User: The target is a DUF1877 family protein from Pseudomonadota.

Target sequence: MSIRGTFYAVTDSQLARVLEGSLDGDDFLAGHSPEAPAERFSGGEAVWYELTKLLGPEDGCGVEGTEVIPEGGAYSFSADVQRISGRLSALDREELTRRYAELDTDFAFDEIYAAILGLVPFYQRLAATKLAMLFNVR

Starting antibody Fv, numbered sequentially along its heavy (H:) and light (L:) chains: VH: QVKLVQSGAEVKKPGASVKVSCKASGYTFTRYAIAWVRQAPGQGLEWIGEIRPRSGETNYAQKFQGRATMTADTSTSTVYMELSSLRSEDTAVYYCARILGTRSGMGVWGQGTTVTVSS VL: DIQMTQSPSSLSASVGDRVTITCQASQDIYYRLNWYQQKPGKAPKLLIYYTSRLYSGVPSRFSGSGSGTDYTFTISSLQPEDIATYYCQQSYDYPPTFGGGTKVEIK

The predicted pose of the binder on its target:
Amino acid sequence: MSIRGTFYAVTDSQLARVLEGSLDGDDFLAGHSPEAPAERFSGGEAVWYELTKLLGPEDGCGVEGTEVIPEGGAYSFSADVQRISGRLSALDREELTRRYAELDTDFAFDEIYAAILGLVPFYQRLAATKLAMLFNVR
Amino acid sequence: QVKLVQSGAEVKKPGASVKVSCKASGYTFTRYAIAWVRQAPGQGLEWIGEIRPRSGETNYAQKFQGRATMTADTSTSTVYMELSSLRSEDTAVYYCARILGTRSGMGVWGQGTTVTVSS
Amino acid sequence: DIQMTQSPSSLSASVGDRVTITCQASQDIYYRLNWYQQKPGKAPKLLIYYTSRLYSGVPSRFSGSGSGTDYTFTISSLQPEDIATYYCQQSYDYPPTFGGGTKVEIK
């Protein structure tokens, strides 16, 4: 079983309760809870590591890391998502290519870039609906 | 119930070391970082450092680099903070606290451990 | 280190009054501002994190707001049990740093 990275659209309240421990994050993300994330983005599950290296916290992989849900993850509350959506939409291919050149990976740039292009509209939906983002690798 | 229970009060001479324990219960120990914060008599709060029990990764305030050592024992759900080369200004109540996330608030606090450094 | 300037250092108010405490950071901290209550002889208790998020079990009369460098903590209607010292804390950059505290008393 390979480790995969998934982005989840969640409410600020859901995120807060996961971080506080009153909502079990494993159950919540696995669908073993009365409530669920509003949306998930899986385009790029296999390239999650490369995404964390190319994007970093301010460009879409979550402004805060957390170990609350194994095997780890990151998150952004909705106020941060507003800022990040704008920054992610403004990233250009040339800058990402320069970052890719420093990365030791077997994945092609275009595969990773396609995942980033999929994240743009995902973040735009989160910003428009004032949702938070939870990213988890498992 | 999420709970942090600290070891008892300590009296030390200058130059000695102290090791304070913080036993966690009521949650999955490896999922949350533990910070250490101290408060000198009549003073405010001062962050010392934190440890991530899963990896053992630590971060210390520059003031305590080289003097503070934090460790975690996952088999007993206990973190330890050792402060060496004690001085009278290290007299304080030392608290452990569970952090909500890596850069979030400290949601659950231990009861505190009084460390008195006197000649 | 990020300096946190908390005002006032003390205040005295009547039960039912609106109480406001401010905290200013020496640089932008992007909403990573937390508020704690501490009673004499007790450990601090987290009231608010991420500027405005009430921690579990905290009464709704407590609130927080702000952005950039300027943050505000409010007790909408002061109660006798709110006598305590209140601290702000930034959690944006290492080391996390606290304000100097505000002692709140009932007159």
């Amino acid at each position: 079983m390979s480790i995969r990275g998934t982005f989840y659209a969640v409410t600020d309240s859901q995120l807060a309760r996961v971080l506080e421990g009153s909502l079990d994050g494993d159950d919540f993300l696995a669908g073993h809870s009365p409530e669920a994330p509003a949306e998930r983005f899986s385009g790029g599950e296999a390239v999650w590591y490369e995404l964390t290296k190319l994007l970093g916290p301010e460009d879409g992989c979550g402004v805060e890391g957390t170990e609350v849900i194994p095997e780890g993850g990151a998150y952004s509350f909705s106020a941060d998502v507003q800022r990040i959506s704008g920054r992610l939409s403004a990233l250009d291919r040339e800058e990402l290519t320069r970052r890719y050149a420093e990365l030791d990976t077997d994945f092609a740039f275009d595969e990773i870039y396609a995942a980033i292009l999929g994240l743009v509209p995902f973040y735009q939906r989160l910003a428009a609906t004032k949702l938070a983002m939870l990213f988890n690798v498992r | 119930q999420v709970k942090l229970v600290q070891s008892g009060a300590e009296v030390k001479k200058p130059g000695a070391s102290v090791k304070v324990s913080c036993k966690a219960s009521g949650y999955t120990f490896t999922r949350y970082a533990i910070a250490w914060v101290r408060q000198a008599p009549g003073q405010g709060l001062e962050w010392i450092g934190e440890i991530r029990p899963r990896s053992g990764e630590t971060n210390y305030a520059q003031k305590f680099q080289g003097r503070a050592t934090m460790t975690a024992d996952t088999s007993t759900s206990t973190v330890y903070m050792e402060l060496s080369s004690l001085r009278s200004e290290d007299t304080a109540v030392y608290y452990c606290a569970r952090i909500l996330g890596t850069r979030s608030g400290m949601g659950v606090w231990g009861q505190g451990t009084t460390v008195t450094v006197s000649s | 280190d990020i300096q946190m300037t908390q005002s006032p250092s003390s205040l005295s108010a009547s039960v039912g009054d609106r109480v406001t405490i401010t905290c200013q950071a020496s640089q932008d901290i992007y909403y990573r501002l937390n508020w704690y209550q501490q009673k004499p002889g007790k450990a601090p208790k987290l009231l608010i994190y991420y500027t405005s998020r009430l921690y579990s079990g905290v009464p709704s009369r407590f609130s927080g707001s702000g952005s950039g460098t300027d943050y505000t903590f409010t007790i909408s209607s002061l109660q006798p049990e709110d006598i305590a010292t209140y601290y702000c804390q930034q959690s944006y950059d290492y080391p996390p740093t606290f304000g100097g505290g505000t002692k709140v008393e009932i007159k």

Reply: Every structure and every effect on binding here is a computational prediction, not a measurement.

User: The first mutant combines L:Y30R and L:Y49E. L:Y30 grazes target D80 and R83, while framework residue L:Y49 rests against target E20 and hydrogen-bonds to it. How does it bind compared with the start?

Reply: It is predicted to bind far more weakly, so the start remains the working design. No reliable pose emerges. Glutamate at L:49 may repel target E20, though the mutations are not tested separately.

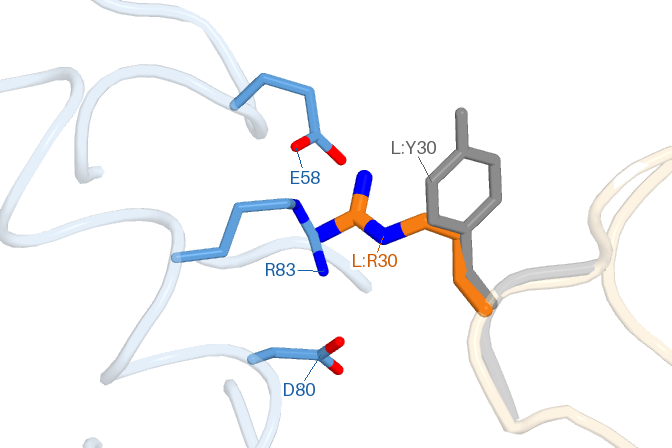
L:Y30R overlaid on the earlier pose, with the old side chain gray, the new one orange, and target E58, D80 and R83 blue. Here and below, any dashes link polar atoms that lie close in one sampled model; the text follows the consensus of the predictions, so the two can differ.

User: Next are H:Y32L, L:Y50H, L:L54Q and L:Y55N. In CDR-H1, H:Y32 hydrogen-bonds to the target backbone at L19 and G21 and touches V68. In CDR-L2, L:Y50 meets target F77, while L:L54 brushes target E20 and L:Y55 leans on it. Is the effect enhancing, neutral or detrimental?

Reply: Strongly detrimental, by prediction. The binder cannot be placed with confidence. Replacing three tyrosines plausibly costs packing and backbone hydrogen bonds, but no single mutation can be blamed.

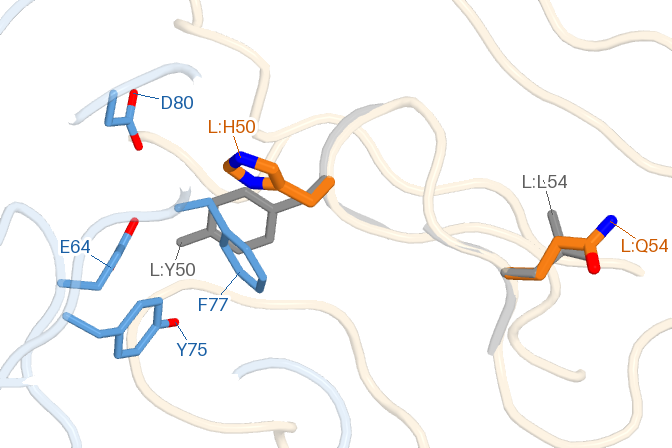
L:Y50H and L:L54Q overlaid on the earlier pose, near target F77 and D80.

User: Would L:Y50D with L:Y55S, replacing the rings against target F77 and E20, be preferred over the working design?

Reply: No, the working design is expected to bind far better. The mutant's pose is uncertain. Both small side chains probably give up packing, and aspartate brings negative charge near target D80.

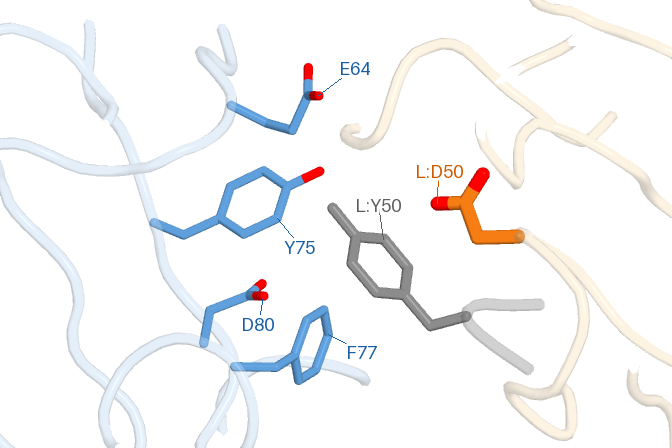
L:Y50D with target E64, Y75, F77 and D80.

User: In CDR-L1, L:R32 forms salt bridges with target E64 and D80, touches V63 and lies near the like-charged R83. Does L:R32K alone bind more tightly?

Reply: No, far less tightly in the prediction, with no dependable pose. Lysine keeps the charge, which suggests that arginine's reach and branched hydrogen-bonding tip are needed to span both acids.

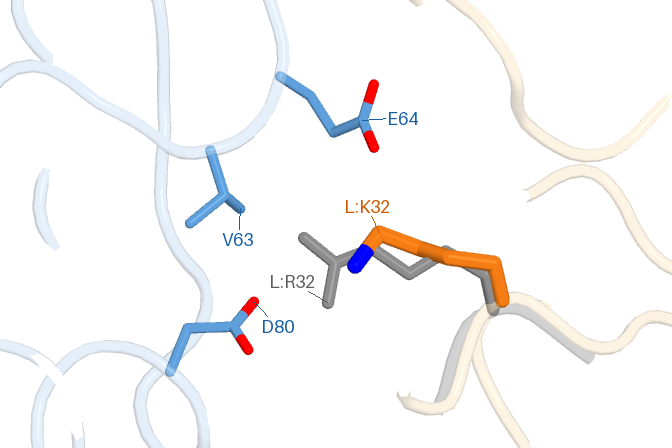
L:R32K with target V63, E64 and D80.

User: How does a mutant with H:A33S, H:T102D, L:R32K and L:Y55F compare? H:A33 has no persistent contact, and H:T102 in CDR-H3 sits against target G65, hydrogen-bonding to its backbone. L:R32 bridges target E64 and D80, and L:Y55 meets target E20.

Reply: Its computed binding is far weaker, and its placement is unresolved. L:R32K is damaging alone and could account for this. Aspartate near target E64 might add repulsion.

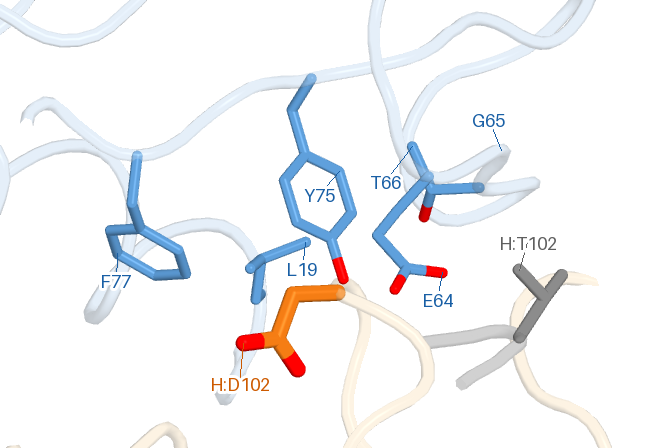
H:T102D overlaid on the earlier pose, near target E64, G65 and T66.

User: Classify H:R31M, H:Y32T, H:G101L and L:Y30F together. H:R31 pairs with target D26 and touches V68 and P70, and H:Y32 holds the target backbone at L19 and G21. H:G101 skims target Y75, as L:Y30 does target D80 and R83.

Reply: Severely detrimental to predicted affinity. Without a trustworthy pose the cause is uncertain, but threonine is probably too short for the tyrosine's hydrogen bonds, and leucine may crowd the glycine's space.

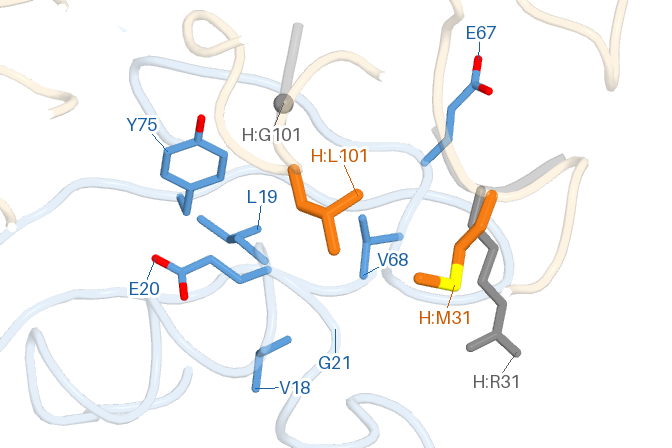
H:R31M and H:G101L with target L19, E67, V68 and Y75.

User: Would H:R31H, H:R54Q, L:Y50W and L:R53I be preferred? H:R31 pairs with target D26. H:R54 in CDR-H2 pairs with target E71 and touches E67. L:Y50 and L:R53 both meet target F77, and L:R53 also pairs with target D12.

Reply: Yes, this mutant is predicted to bind better and becomes the working design. H:H31 lies against target E67 and V68 and hydrogen-bonds to the E67 backbone, while H:Q54 only grazes E67. L:W50 covers target F77 and D80, L:I53 keeps the F77 contact, and H:T102 gains a hydrogen bond to target E64. The new packing and hydrogen bonds apparently outweigh the lost salt bridges, though the credit belongs to the set.

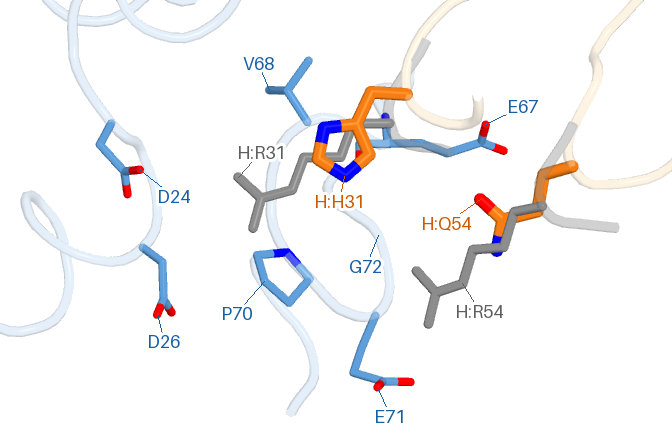
H:R31H and H:R54Q with target D26, E67, V68 and E71.

User: H:Y32 now touches target L19 and V68 and hydrogen-bonds to the L19 backbone. In CDR-L2, the backbone of L:S56 bonds to target E20. Does H:Y32E with L:S56I bind more tightly?

Reply: No, modelled binding is far weaker, with no clear pose. Glutamate likely suits the nonpolar side chains of target L19 and V68 poorly, although the bulkier isoleucine could also contribute.

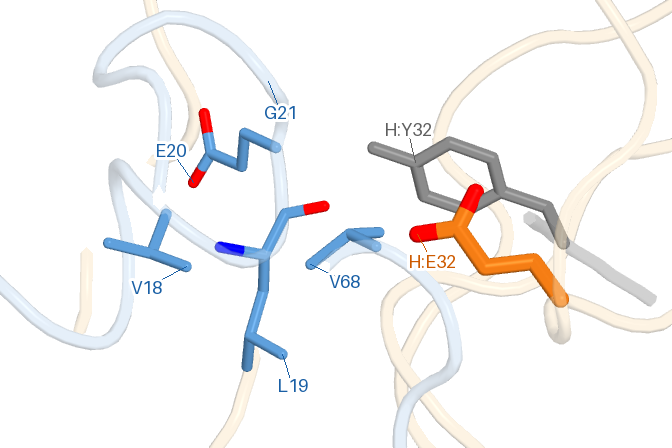
H:Y32E overlaid on the earlier pose, near target L19, E20 and V68.

User: How does L:Y31H with L:S56A compare? L:Y31 in CDR-L1 rests on target A79, and L:S56 has that backbone bond to target E20.

Reply: It is predicted to bind more tightly, and both mutations join the working design. L:H31 still meets target A79, and L:A56 keeps the bond, which needs no serine hydroxyl. These unchanged contacts do not explain the gain.

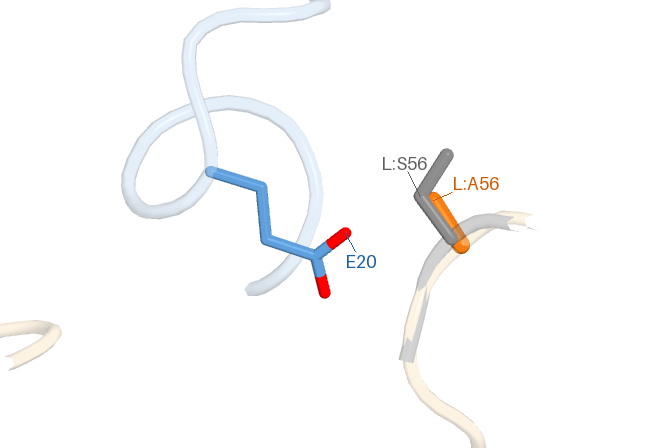
L:S56A with target E20.

User: How would you classify H:T30I with L:R32G? H:T30 in CDR-H1 hardly reaches target E67, and L:R32 bridges target E64 and D80.

Reply: Strongly detrimental, as computed. H:I30 stays peripheral, and L:G32 makes no lasting contact. Other contacts rearrange: L:H31 gains a hydrogen bond to target D80, but H:T102 loses its backbone pairing with target G65. Losing the arginine's salt bridges is the likeliest cause, consistent with L:R32K.

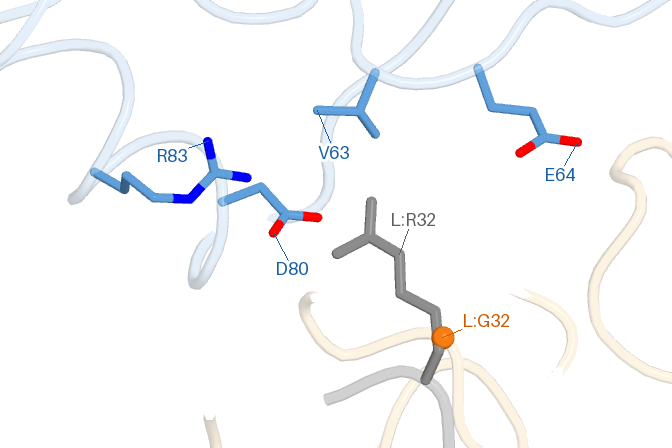
L:R32G with target V63, E64, D80 and R83.

User: Would H:L100I, L:H31S, L:R32Q and L:Y49I be preferred? H:L100 in CDR-H3 and L:Y49 both contact target E20, L:H31 touches target A79, and L:R32 pairs with target E64 and D80.

Reply: No, the working design has far better predicted binding. No convincing pose is found. Glutamine cannot form salt bridges and isoleucine lacks tyrosine's hydroxyl, so both acidic sites may lose their partners at once.

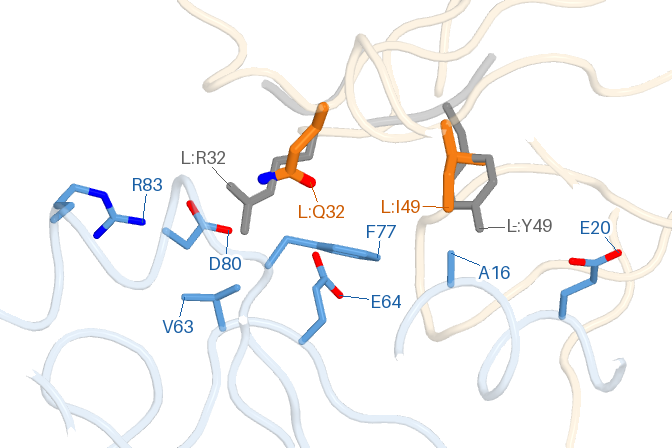
L:R32Q and L:Y49I with target E20, E64, F77 and D80.

User: Does H:L100Y with L:Y49R bind more tightly? Both original residues press against target E20, and L:Y49 hydrogen-bonds to it.

Reply: No, it is expected to bind far less tightly, and its pose is unreliable. Arginine could complement target E20 in charge, but the two longer side chains may not fit around it.

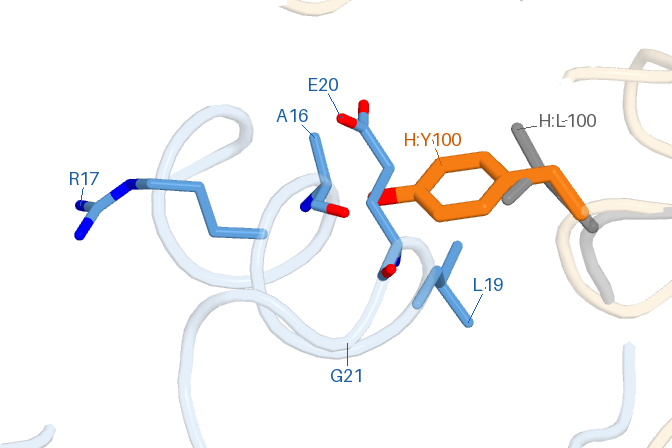
H:L100Y overlaid on the earlier pose, near target A16, L19 and E20.

User: How do H:H31R, H:L100V, L:H31W and L:Y49R fare together? H:H31 touches target E67 and V68, L:H31 touches target A79, and H:L100 and L:Y49 meet target E20.

Reply: Predicted binding is far weaker. H:R31 contacts target V68 and P70, H:V100 meets target L19 and E20, and L:W31 stays on target A79. L:R49 forms a salt bridge with target E20 and bonds to the A16 backbone. However, the pose shifts, and H:T102 loses contacts with target E64 and G65. That may cost more than the new salt bridge supplies.

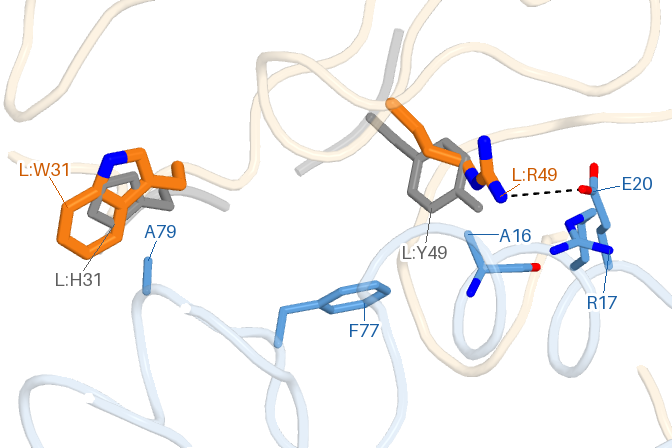
L:Y49R and L:H31W with target A16, E20 and A79.

User: L:W50 lies against target F77 and D80. Is L:W50H enhancing, neutral or detrimental?

Reply: Enhancing, by prediction, so it enters the working design. L:H50 keeps the contact with target F77 and hydrogen-bonds to D80. H:R103 gains a bond to the target V63 backbone, and L:R32 settles against target E64. A smaller polar ring seems to suit this partly aromatic, partly acidic patch. Histidine here also appears in the second mutant, whose loss therefore probably reflects its other mutations or its different background.

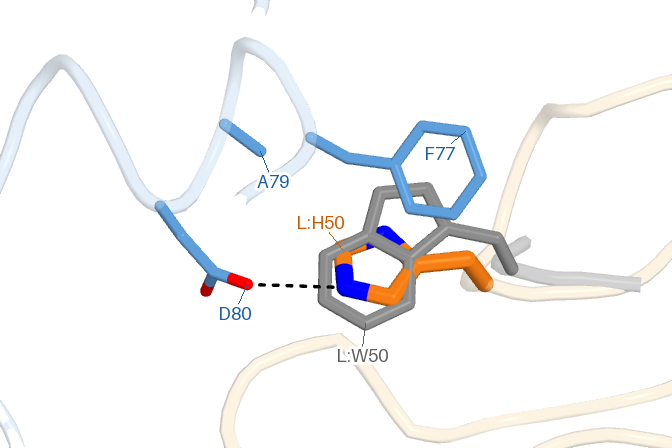
L:W50H with target F77, A79 and D80.

User: Which design is best overall?

Reply: The working design with H:R31H, H:R54Q, L:Y31H, L:Y50H, L:R53I and L:S56A. It has a confidently modelled interface and is predicted to bind far better than the start.

Its sequence: VH: QVKLVQSGAEVKKPGASVKVSCKASGYTFTHYAIAWVRQAPGQGLEWIGEIRPQSGETNYAQKFQGRATMTADTSTSTVYMELSSLRSEDTAVYYCARILGTRSGMGVWGQGTTVTVSS VL: DIQMTQSPSSLSASVGDRVTITCQASQDIYHRLNWYQQKPGKAPKLLIYHTSILYAGVPSRFSGSGSGTDYTFTISSLQPEDIATYYCQQSYDYPPTFGGGTKVEIK

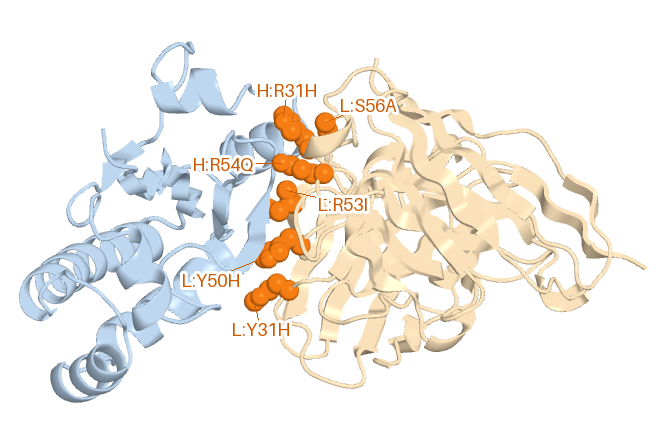
The whole final complex, with the target pale blue, the binder pale orange and side chains that differ from the start as orange spheres.

User: What does this target want from a binder?

Reply: The predictions favor arginine at L:32, spanning target E64 and D80, and histidine over tryptophan at L:50, beside target F77 and D80. Single mutations support both choices.

The rest is inferred from contacts and combined mutations. Target E20 is best surrounded by H:L100, L:Y49, L:Y55 and the backbone of a small residue at L:56. H:T102 and H:R103 hold the target strand from V63 to G65, with the arginine also pairing with E58 and E64. Hydrogen-bonding rings, H:H31 and H:Y32, reach the target backbone at E67 and L19, while L:H31 and L:I53 cover target A79 and F77.

The predictions argue against replacing L:R32, even with lysine, adding acids near the target's acids, removing the rings at H:32, L:49, L:50 or L:55, and assuming that an extra salt bridge makes up for a disturbed fit.